A nanobody against the amidohydrolase PncC

The target, nicotinamide-nucleotide amidohydrolase PncC from Microbulbifer: MVDHGEITMLAQKLGEELGKRHWFATSAESCTGGAIAAAITTISGASNWFDGSIVSYADRIKHSVLGVDVKDLKQFGAVSEPVARQMACGVLAMMDANLSVAVSGIAGPNGGTEEKPVGTVWIAWAHAEGQEPVQIDARCFHFQGDRATVQAQAVVEAIKGMLAILDDHPV

The starting nanobody: QVQLQESGGGLVQAGGSLRLSCAASGSISSFNRVGWYRQAPGKQRELVAVIIYSRISYADSVKGRFTISRDNAKNTVYLQMDSLRPEDTAVYYCNARTFGPGGEEYWGQGTQVTVSS

A model of the two together, with the target as the first chain:
């Protein structure tokens, strides 16, 4: 079970590292339902490094708001590497941020398949500075536990991945 | 209604360069997303490069070799293709989209690029 104190500590560290770099972060959330944004906005002063997020729960919103290709949604499903990468790139561009995270997964208790069981979560991170092309990475996670536990683990890994990217960009 | 017309395709030797152009009949600056896709024989169409708002993203297979750009005054999107390889052989399509309710998507008819070894 993920400790809410851990999420708060990670979000606080995220804000410190973003502030040092004058970077803004954003998120595109499906299965986490806004929990990443919620964690961020518990931190006093978050408006100095966070403007907003998109909860793209339905495929239609992934397409119409974040620019995810309908063919990829049909071919690979919403819980897939191509869709997560497009969500991360789309929200980064929409929010004019330096760093983004996208989460699309199956938190349960229903919705899993043999190929993508409950707990399957794709997380993608995108970053760009200035006029540079967007850099995108993605990972598939297989979290254990009930719906709330899967969602909380996804929030933790999303923030940890953002911190790892910041570690690669020293002030 | 916008029409997209690709040009600049052709036959080139491996290691060579081509510049594709996509001319739009309307204002290209009104689109949230413009980009290039390609489809090789027997393969699925794949994204090559895209401009979303002010951000650029490339497929991993073309990073460092291809450059997308646009000229809003000429309503044209470009794809500069350098260090071409035989696996870049495909029909290249220009695509433009607006987002939101009633969003529109337009495709060009495609231009053939053939890279000989």
């Amino acid at each position: 079970m993920v400790d809410h104190g851990e999420i708060t500590m990670l979000a606080q560290k995220l804000g410190e590292e973003l502030g040092k770099r004058h970077w803004f972060a954003t998120s595109a959330e499906s299965c986490t339902g806004g929990a990443i944004a919620a964690a961020i906005t518990t931190i006093s002063g978050a408006s100095n490094w966070f403007d907003g997020s998109i909860v793209s729960y339905a495929d239609r919103i992934k397409h119409s708001v974040l620019g995810v290709d309908v063919k990829d949604l049909k071919q690979f499903g919403a819980v897939s590497e191509p869709v997560a990468r497009q969500m991360a790139c789309g929200v980064l561009a929409m929010m004019d941020a330096n760093l983004s995270v996208a989460v699309s997964g199956i938190a349960g208790p229903n919705g899993g398949t043999e190929e993508k069981p409950v707990g399957t979560v794709w997380i993608a991170w995108a970053h760009a500075e200035g006029q540079e092309p967007v850099q995108i990475d993605a990972r598939c996670f297989h979290f254990q536990g009930d719906r709330a536990t899967v969602q909380a683990q996804a929030v933790v890994e999303a923030i940890k991945g953002m911190l790892a990217i910041l570690d690669d960009h020293p002030v | 209604q916008v029409q997209l017309q690709e040009s600049g395709g052709g036959l080139v030797q491996a290691g060579g360069s081509l510049r594709l152009s996509c001319a739009a009949s309307g204002s290209i600056s009104s689109f949230n997303r413009v980009g290039w896709y390609r489809q090789a024989p027997g393969k699925q169409r794949e994204l090559v490069a895209v401009i979303i708002y002010s951000r650029i993203s490339y497929a991993d297979s073309v990073k460092g070799r291809f450059t997308i750009s646009r000229d809003n005054a000429k309503n044209t999107v470009y794809l500069q293709m350098d260090s071409l390889r035989p696996e870049d052989t495909a029909v290249y399509y220009c695509n433009a989209r607006t987002f939101g309710p009633g969003g529109e998507e337009y495709w060009g008819q495609g231009t053939q690029v053939t890279v000989s070894s």

The site spanned two target helices and nearby loops. The binder's CDR3 lay against His63 and Ser64 in one helix and reached Gly67 and Asp69 in the following loop. CDR2 covered Ala93 and Met94 in the other helix, together with the loop residues Asp96, Ala97, Pro133 and Val134. Residues are numbered sequentially along each chain, not by an antibody scheme. All structures and effects on binding described here were predicted by computer, and none was measured at the bench.

Trial 1 made the mutation Pro101Leu in CDR3, where the proline had no lasting contact with the target. The design ranked far worse, and the model could no longer place it reliably. No lost contact accounted for this, though proline restricts the backbone and may have helped shape the loop in the starting design.

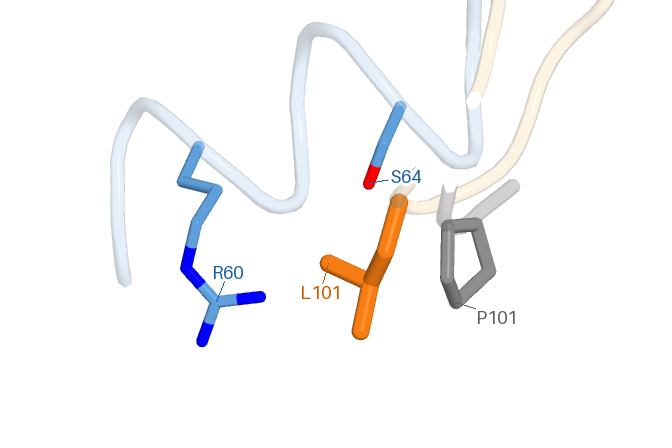
Pro101Leu near target Arg60 and Ser64, with the old side chain in gray, the new one in orange and target residues in blue. Each close-up shows one of several predicted models, with close polar atoms joined by dashes; only those that persist from model to model count as bonds in the text.

In trial 2, Gly100Asn replaced a CDR3 residue whose backbone was hydrogen-bonded to that of target Ser64. Computed binding went down sharply, and the binder's position became uncertain. Asparagine can make the same backbone bond, so the cost may have come from adding a side chain where the loop needed glycine's small size or flexibility.

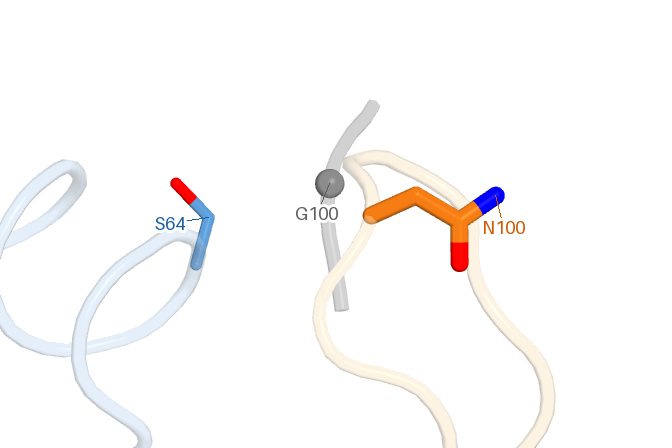
Gly100Asn beside target Ser64.

Trial 3, Tyr53Phe, removed the hydroxyl from a CDR2 ring that rested on target Ala93 and Met94. The variant ranked far worse. It had no dependable binding geometry, and since the hydroxyl had shown no hydrogen bond to the target, the contacts left the loss unexplained.

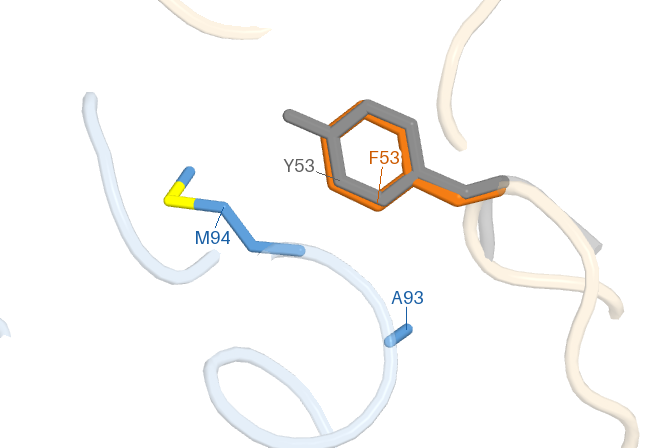
Tyr53Phe with target Ala93 and Met94.

Trial 4 tried Tyr53Leu, putting a branched aliphatic side chain over the same two residues. This mutation was expected to hurt, though less severely, and again the placement was unreliable. Hydrophobic character alone was evidently insufficient here, and the starting design remained the best design so far.

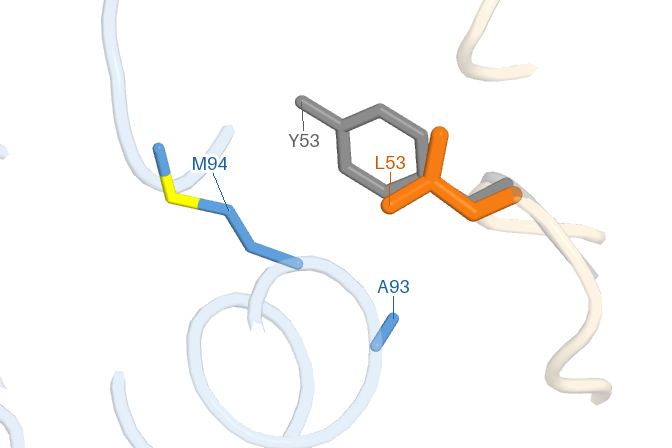
Tyr53Leu laid onto the earlier design's pose, beside target Ala93 and Met94.

Trial 5 introduced Arg97Gln in CDR3. The arginine had hydrogen-bonded to target His63 and the Gly67 backbone, leaned on Gly67 and formed a salt bridge with Asp69. The modelled interface improved, and the mutation was carried forward. Gln97 bonded to the His63 backbone, while target Asp69 lost the binder's Arg33 and Tyr37 and paired with framework Arg45 instead. The binder's Gln44 reached target Gln75, and its Arg55 reached Ala128. The gain probably reflected this wider resettling more than the glutamine's own bond.

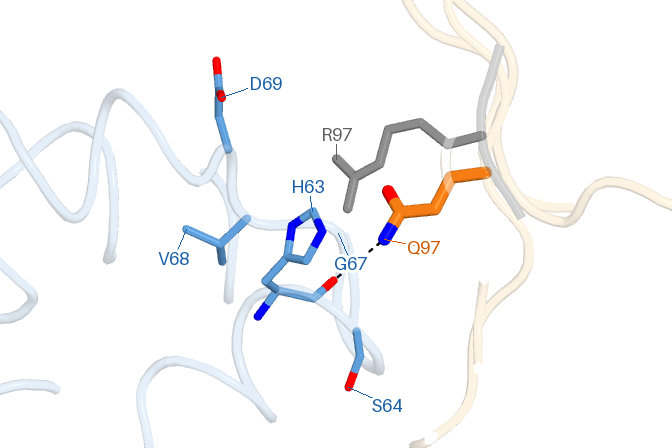
Arg97Gln with target His63, Gly67 and Asp69.

Trial 6 made Tyr53Met in the new design, again at the contact with target Ala93 and Met94. The ranking was essentially unchanged, and the tyrosine stayed. Methionine covered both residues and the binder's Phe99 gained contact with Met94, but its Arg55 lost hold of target Ala128, Gly130 and Val134. Neither a ring nor a hydroxyl was therefore indispensable in this background, perhaps because a flexible chain could adapt to the patch.

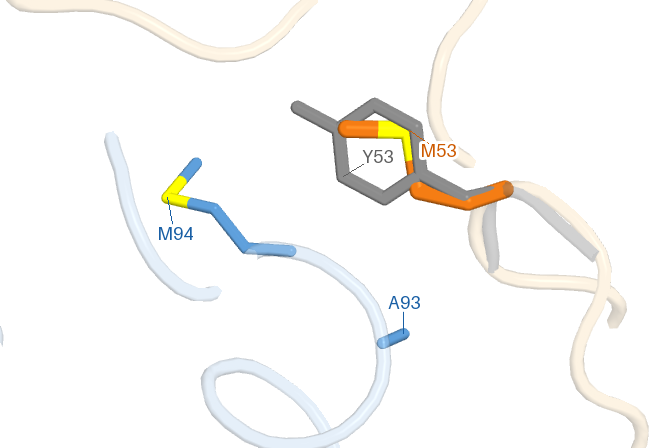
Tyr53Met against target Ala93 and Met94.

Trial 7 tested Arg55Val in CDR2. The arginine lay along target Ala93, Ala128 and Val134, formed a salt bridge with Asp96 and hydrogen-bonded to the backbones of Ala97 and Gly130. Computed binding fell steeply, leaving no trustworthy arrangement of the two proteins. A short nonpolar valine presumably could replace neither the arginine's reach nor its charged, hydrogen-donating tip.

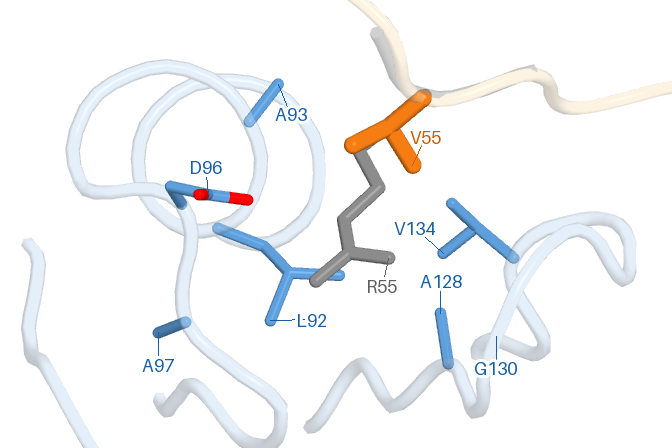
Arg55Val laid onto the earlier design's pose, among target Ala93, Asp96, Ala97, Ala128, Gly130 and Val134.

In trial 8, Gln97Trp exchanged the residue bonded to the target's His63 backbone for a large aromatic one. The design ranked far worse and could not be positioned with confidence. The rigid indole probably fitted poorly in a space that had accepted the slender, flexible chains of arginine and glutamine.

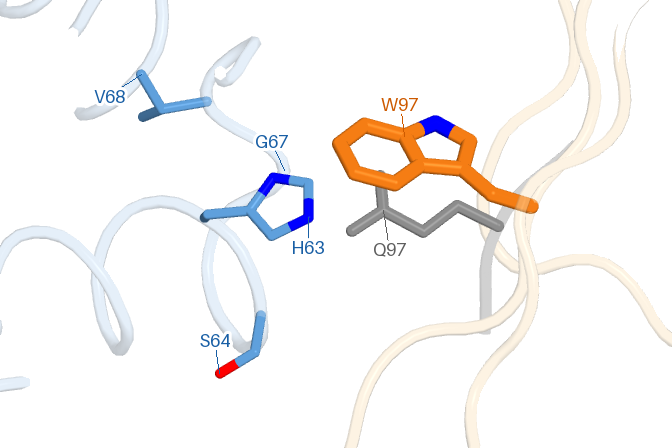
Gln97Trp near target His63, Ser64 and Gly67.

Trial 9 combined Tyr53Asp+Arg55Gln+Phe99Ile. Tyr53 had covered target Ala93 and Met94, Arg55 had held the network around Asp96, and Phe99 in CDR3 had rested on Val65, Leu66 and Gly67. The modelled interface deteriorated greatly, with no well-defined complex remaining. Placing a charge on a nonpolar patch and removing a salt bridge were both plausible causes, but the effects could not be separated.

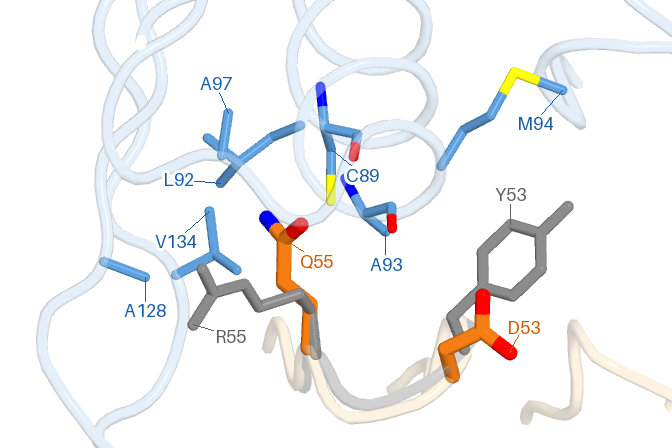
Arg55Gln and Tyr53Asp laid onto the earlier design's pose, near target Ala93, Met94, Ala97 and Val134.

Trial 10 made Ile56Val+Tyr58Arg+Phe99His. In CDR2, Ile56 had paired backbone to backbone with target Val134 and Tyr58 had lain against Pro133, while Phe99 had covered Val65 to Gly67. Together the mutations were expected to hurt badly, and the binder's placement was doubtful. More polar residues at 58 and 99 may have suited those surfaces poorly, although no single change could be blamed.

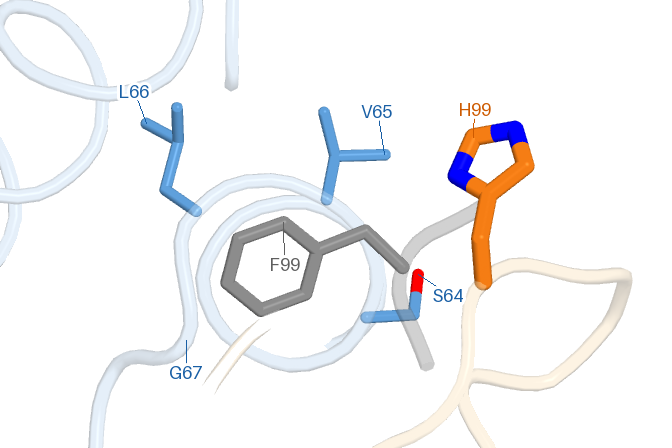
Phe99His laid onto the earlier design's pose, beside target Ser64, Val65, Leu66 and Gly67.

Trial 11 joined Tyr53Phe+Arg55Lys+Gly100Tyr, altering the residues that met target Ala93 and Met94, the Asp96 region and the Ser64 backbone, respectively. This variant ranked far worse, without a reliable docking position. Lysine keeps arginine's charge but cannot spread hydrogen bonds as widely. Its role remained unclear, since changes at 53 and 100 had each been costly in the starting design.

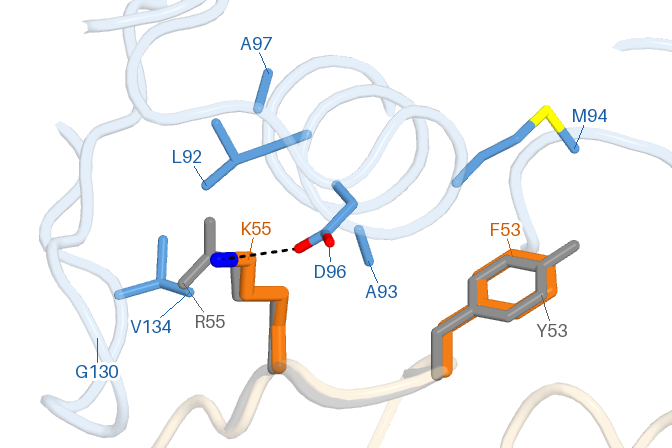
Arg55Lys and Tyr53Phe with target Ala93, Met94, Asp96 and Gly130.

Trial 12 made Phe99Leu alone, shrinking the side chain that lay across target Val65, Leu66 and Gly67. Computed binding went up markedly, and this became the best design so far. Leucine retained only the contact with Val65, but the binder's Arg33 now rested on target Gly67 and its Glu105 hydrogen-bonded to His63. The smaller hydrophobic group probably let neighbouring residues settle closer to the target.

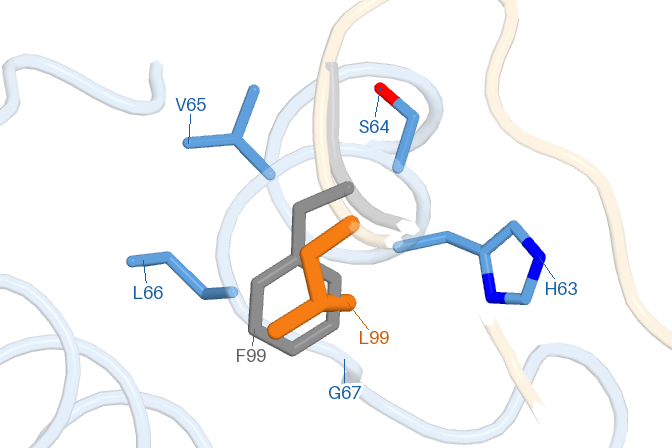
Phe99Leu beside target His63, Val65, Leu66 and Gly67.

In trial 13, Ile56Gly removed the side chain from the residue whose backbone paired with target Val134. The design ranked far worse. That backbone bond survived, but the adjacent Arg55 lost its hydrogen bond to target Gly130. Isoleucine may have served mainly to stiffen CDR2 and keep the arginine aligned, which glycine would do poorly.

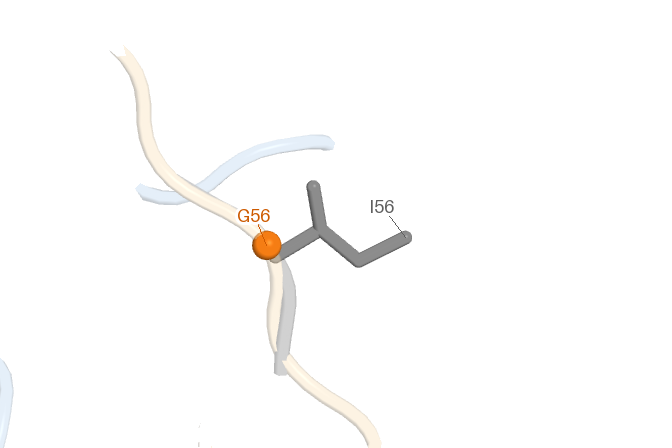
Ile56Gly, with no target residue near enough to be drawn.

Trial 14 combined Arg33Met+Gln97Arg+Pro101Leu. Arg33 in CDR1 had touched target Gly67, Gln97 had bonded to the His63 backbone, and Pro101 had lacked a steady partner. The modelled interface improved, and all three mutations were kept. Met33 preserved the Gly67 contact, while the restored Arg97 lay against His63 and bonded to both its backbone and its side chain. Leu101 brushed target Arg60, Ile61 and Ser64, and the binder's Gln44 gained Phe76, although Leu99 loosened from Val65. No mutation could be credited individually. Still, the set included a reversal of trial 5 and the substitution from trial 1, suggesting that both positions depended on their surroundings.

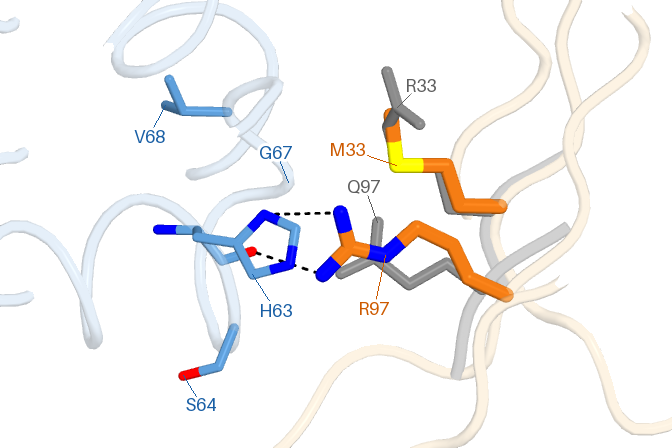
Gln97Arg and Arg33Met with target His63, Ser64 and Gly67.

Trial 15 tested Tyr53His+Gly100Asn+Leu101Tyr, changing the cover over target Ala93 and Met94, the backbone partner of Ser64 and the light contact near Ile61. Computed binding dropped substantially. His53 and Asn100 kept their predecessors' contacts, and Tyr101 settled against Ile61. However, the framework lost the contact of Gln44 with target Phe76 and that of Tyr37 with Asp69, which had re-formed since trial 5. Extra bulk in CDR3 may have shifted the binder, though the change at 53 could also have contributed.

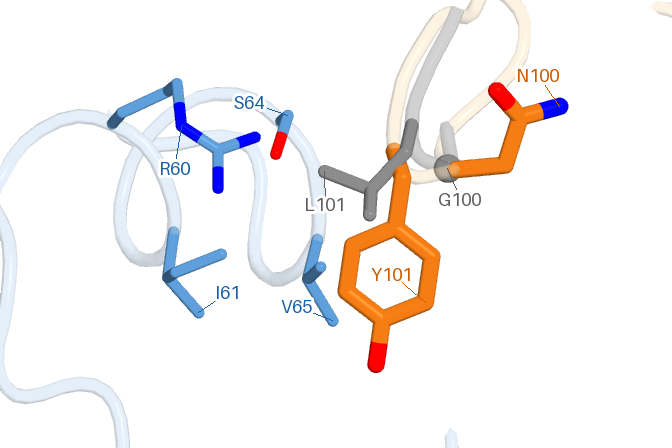
Leu101Tyr and Gly100Asn near target Arg60, Ile61, Ser64 and Val65.

In trial 16, Leu99Ser replaced a side chain that by then only grazed target His63, Ser64, Val65 and Gly67. The variant ranked far worse. Serine stayed in faint contact with Ser64 and Val65, and the binder's Arg97 shifted toward Gly67, giving up its packing and backbone bond with His63. Leucine had apparently acted as a spacer, with serine too small or polar for that role and phenylalanine too large.

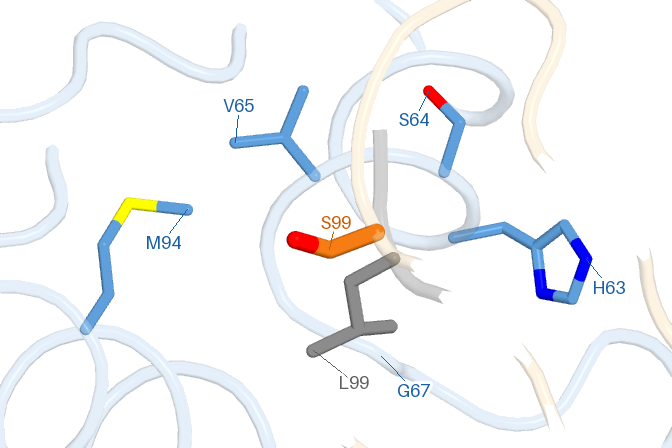
Leu99Ser among target His63, Ser64, Val65, Gly67 and Met94.

Trial 17, Tyr58Phe, took the hydroxyl from the ring lying against target Pro133. Computed binding held about level, and the mutation was not adopted. Phenylalanine kept the proline contact, while the binder's Gln44 lost target Phe76. Aromatic rings stack well on proline, and the ring seemed to supply most of what this position offered.

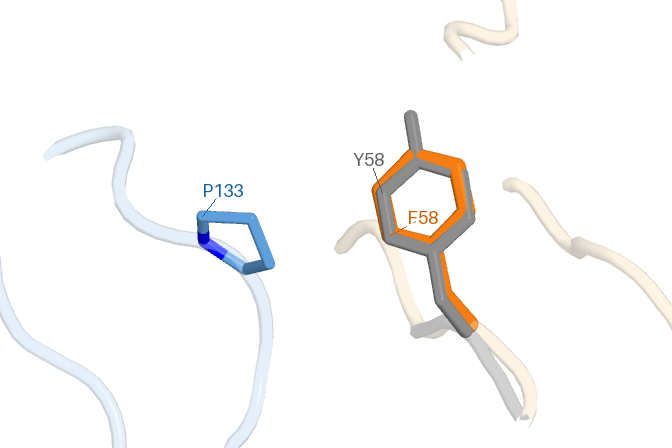
Tyr58Phe against target Pro133.

The best design overall came from trial 14 and differed from the start by Arg33Met+Phe99Leu+Pro101Leu. It ranked far better than the starting nanobody, and its interface was predicted with confidence.

The final sequence: QVQLQESGGGLVQAGGSLRLSCAASGSISSFNMVGWYRQAPGKQRELVAVIIYSRISYADSVKGRFTISRDNAKNTVYLQMDSLRPEDTAVYYCNARTLGLGGEEYWGQGTQVTVSS

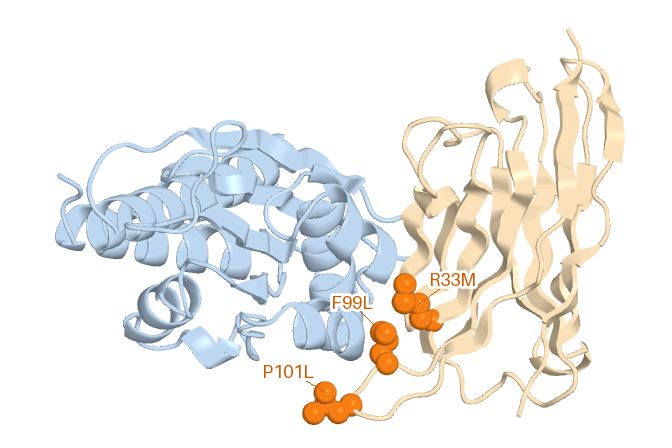
The whole final complex, with the target in pale blue, the binder in pale orange and the side chains that differ from the start as orange spheres.

Against this target, the predictions favored a CDR2 built around Arg55, whose long chain and charged tip engaged target Asp96 and the surrounding loops. Beside it, they favored isoleucine at 56 with its backbone paired to Val134, an aromatic ring at 58 over Pro133, and Ile52 and Tyr53 over the nonpolar patch at Ala93. Methionine was tolerated at 53 in the one background tested. Shortening residue 55, placing glycine at 56, or using phenylalanine or leucine at 53 was predicted to weaken binding.

In CDR3, the predictions favored a flexible hydrogen-bond donor at 97, with Arg97 and Glu105 both engaging target His63 in the best design. They also favored a medium-sized hydrophobic leucine at 99 and glycine at 100 against the Ser64 backbone. Tryptophan at 97, serine at 99 and added side chains at 100 were disfavored, and Met33 and Leu101 were supported only in combination with the restored Arg97. The framework completed the modelled interface, with Tyr37 and Arg45 at target Asp69, Gln44 at Gln75 and Phe76, and Asp60 paired with target Arg85. These positions went untested, and Arg45 also sat close to the like charge of target Lys71. Overall, the predictions favored side chains sized to let their neighbours reach the target, even when they made little contact themselves.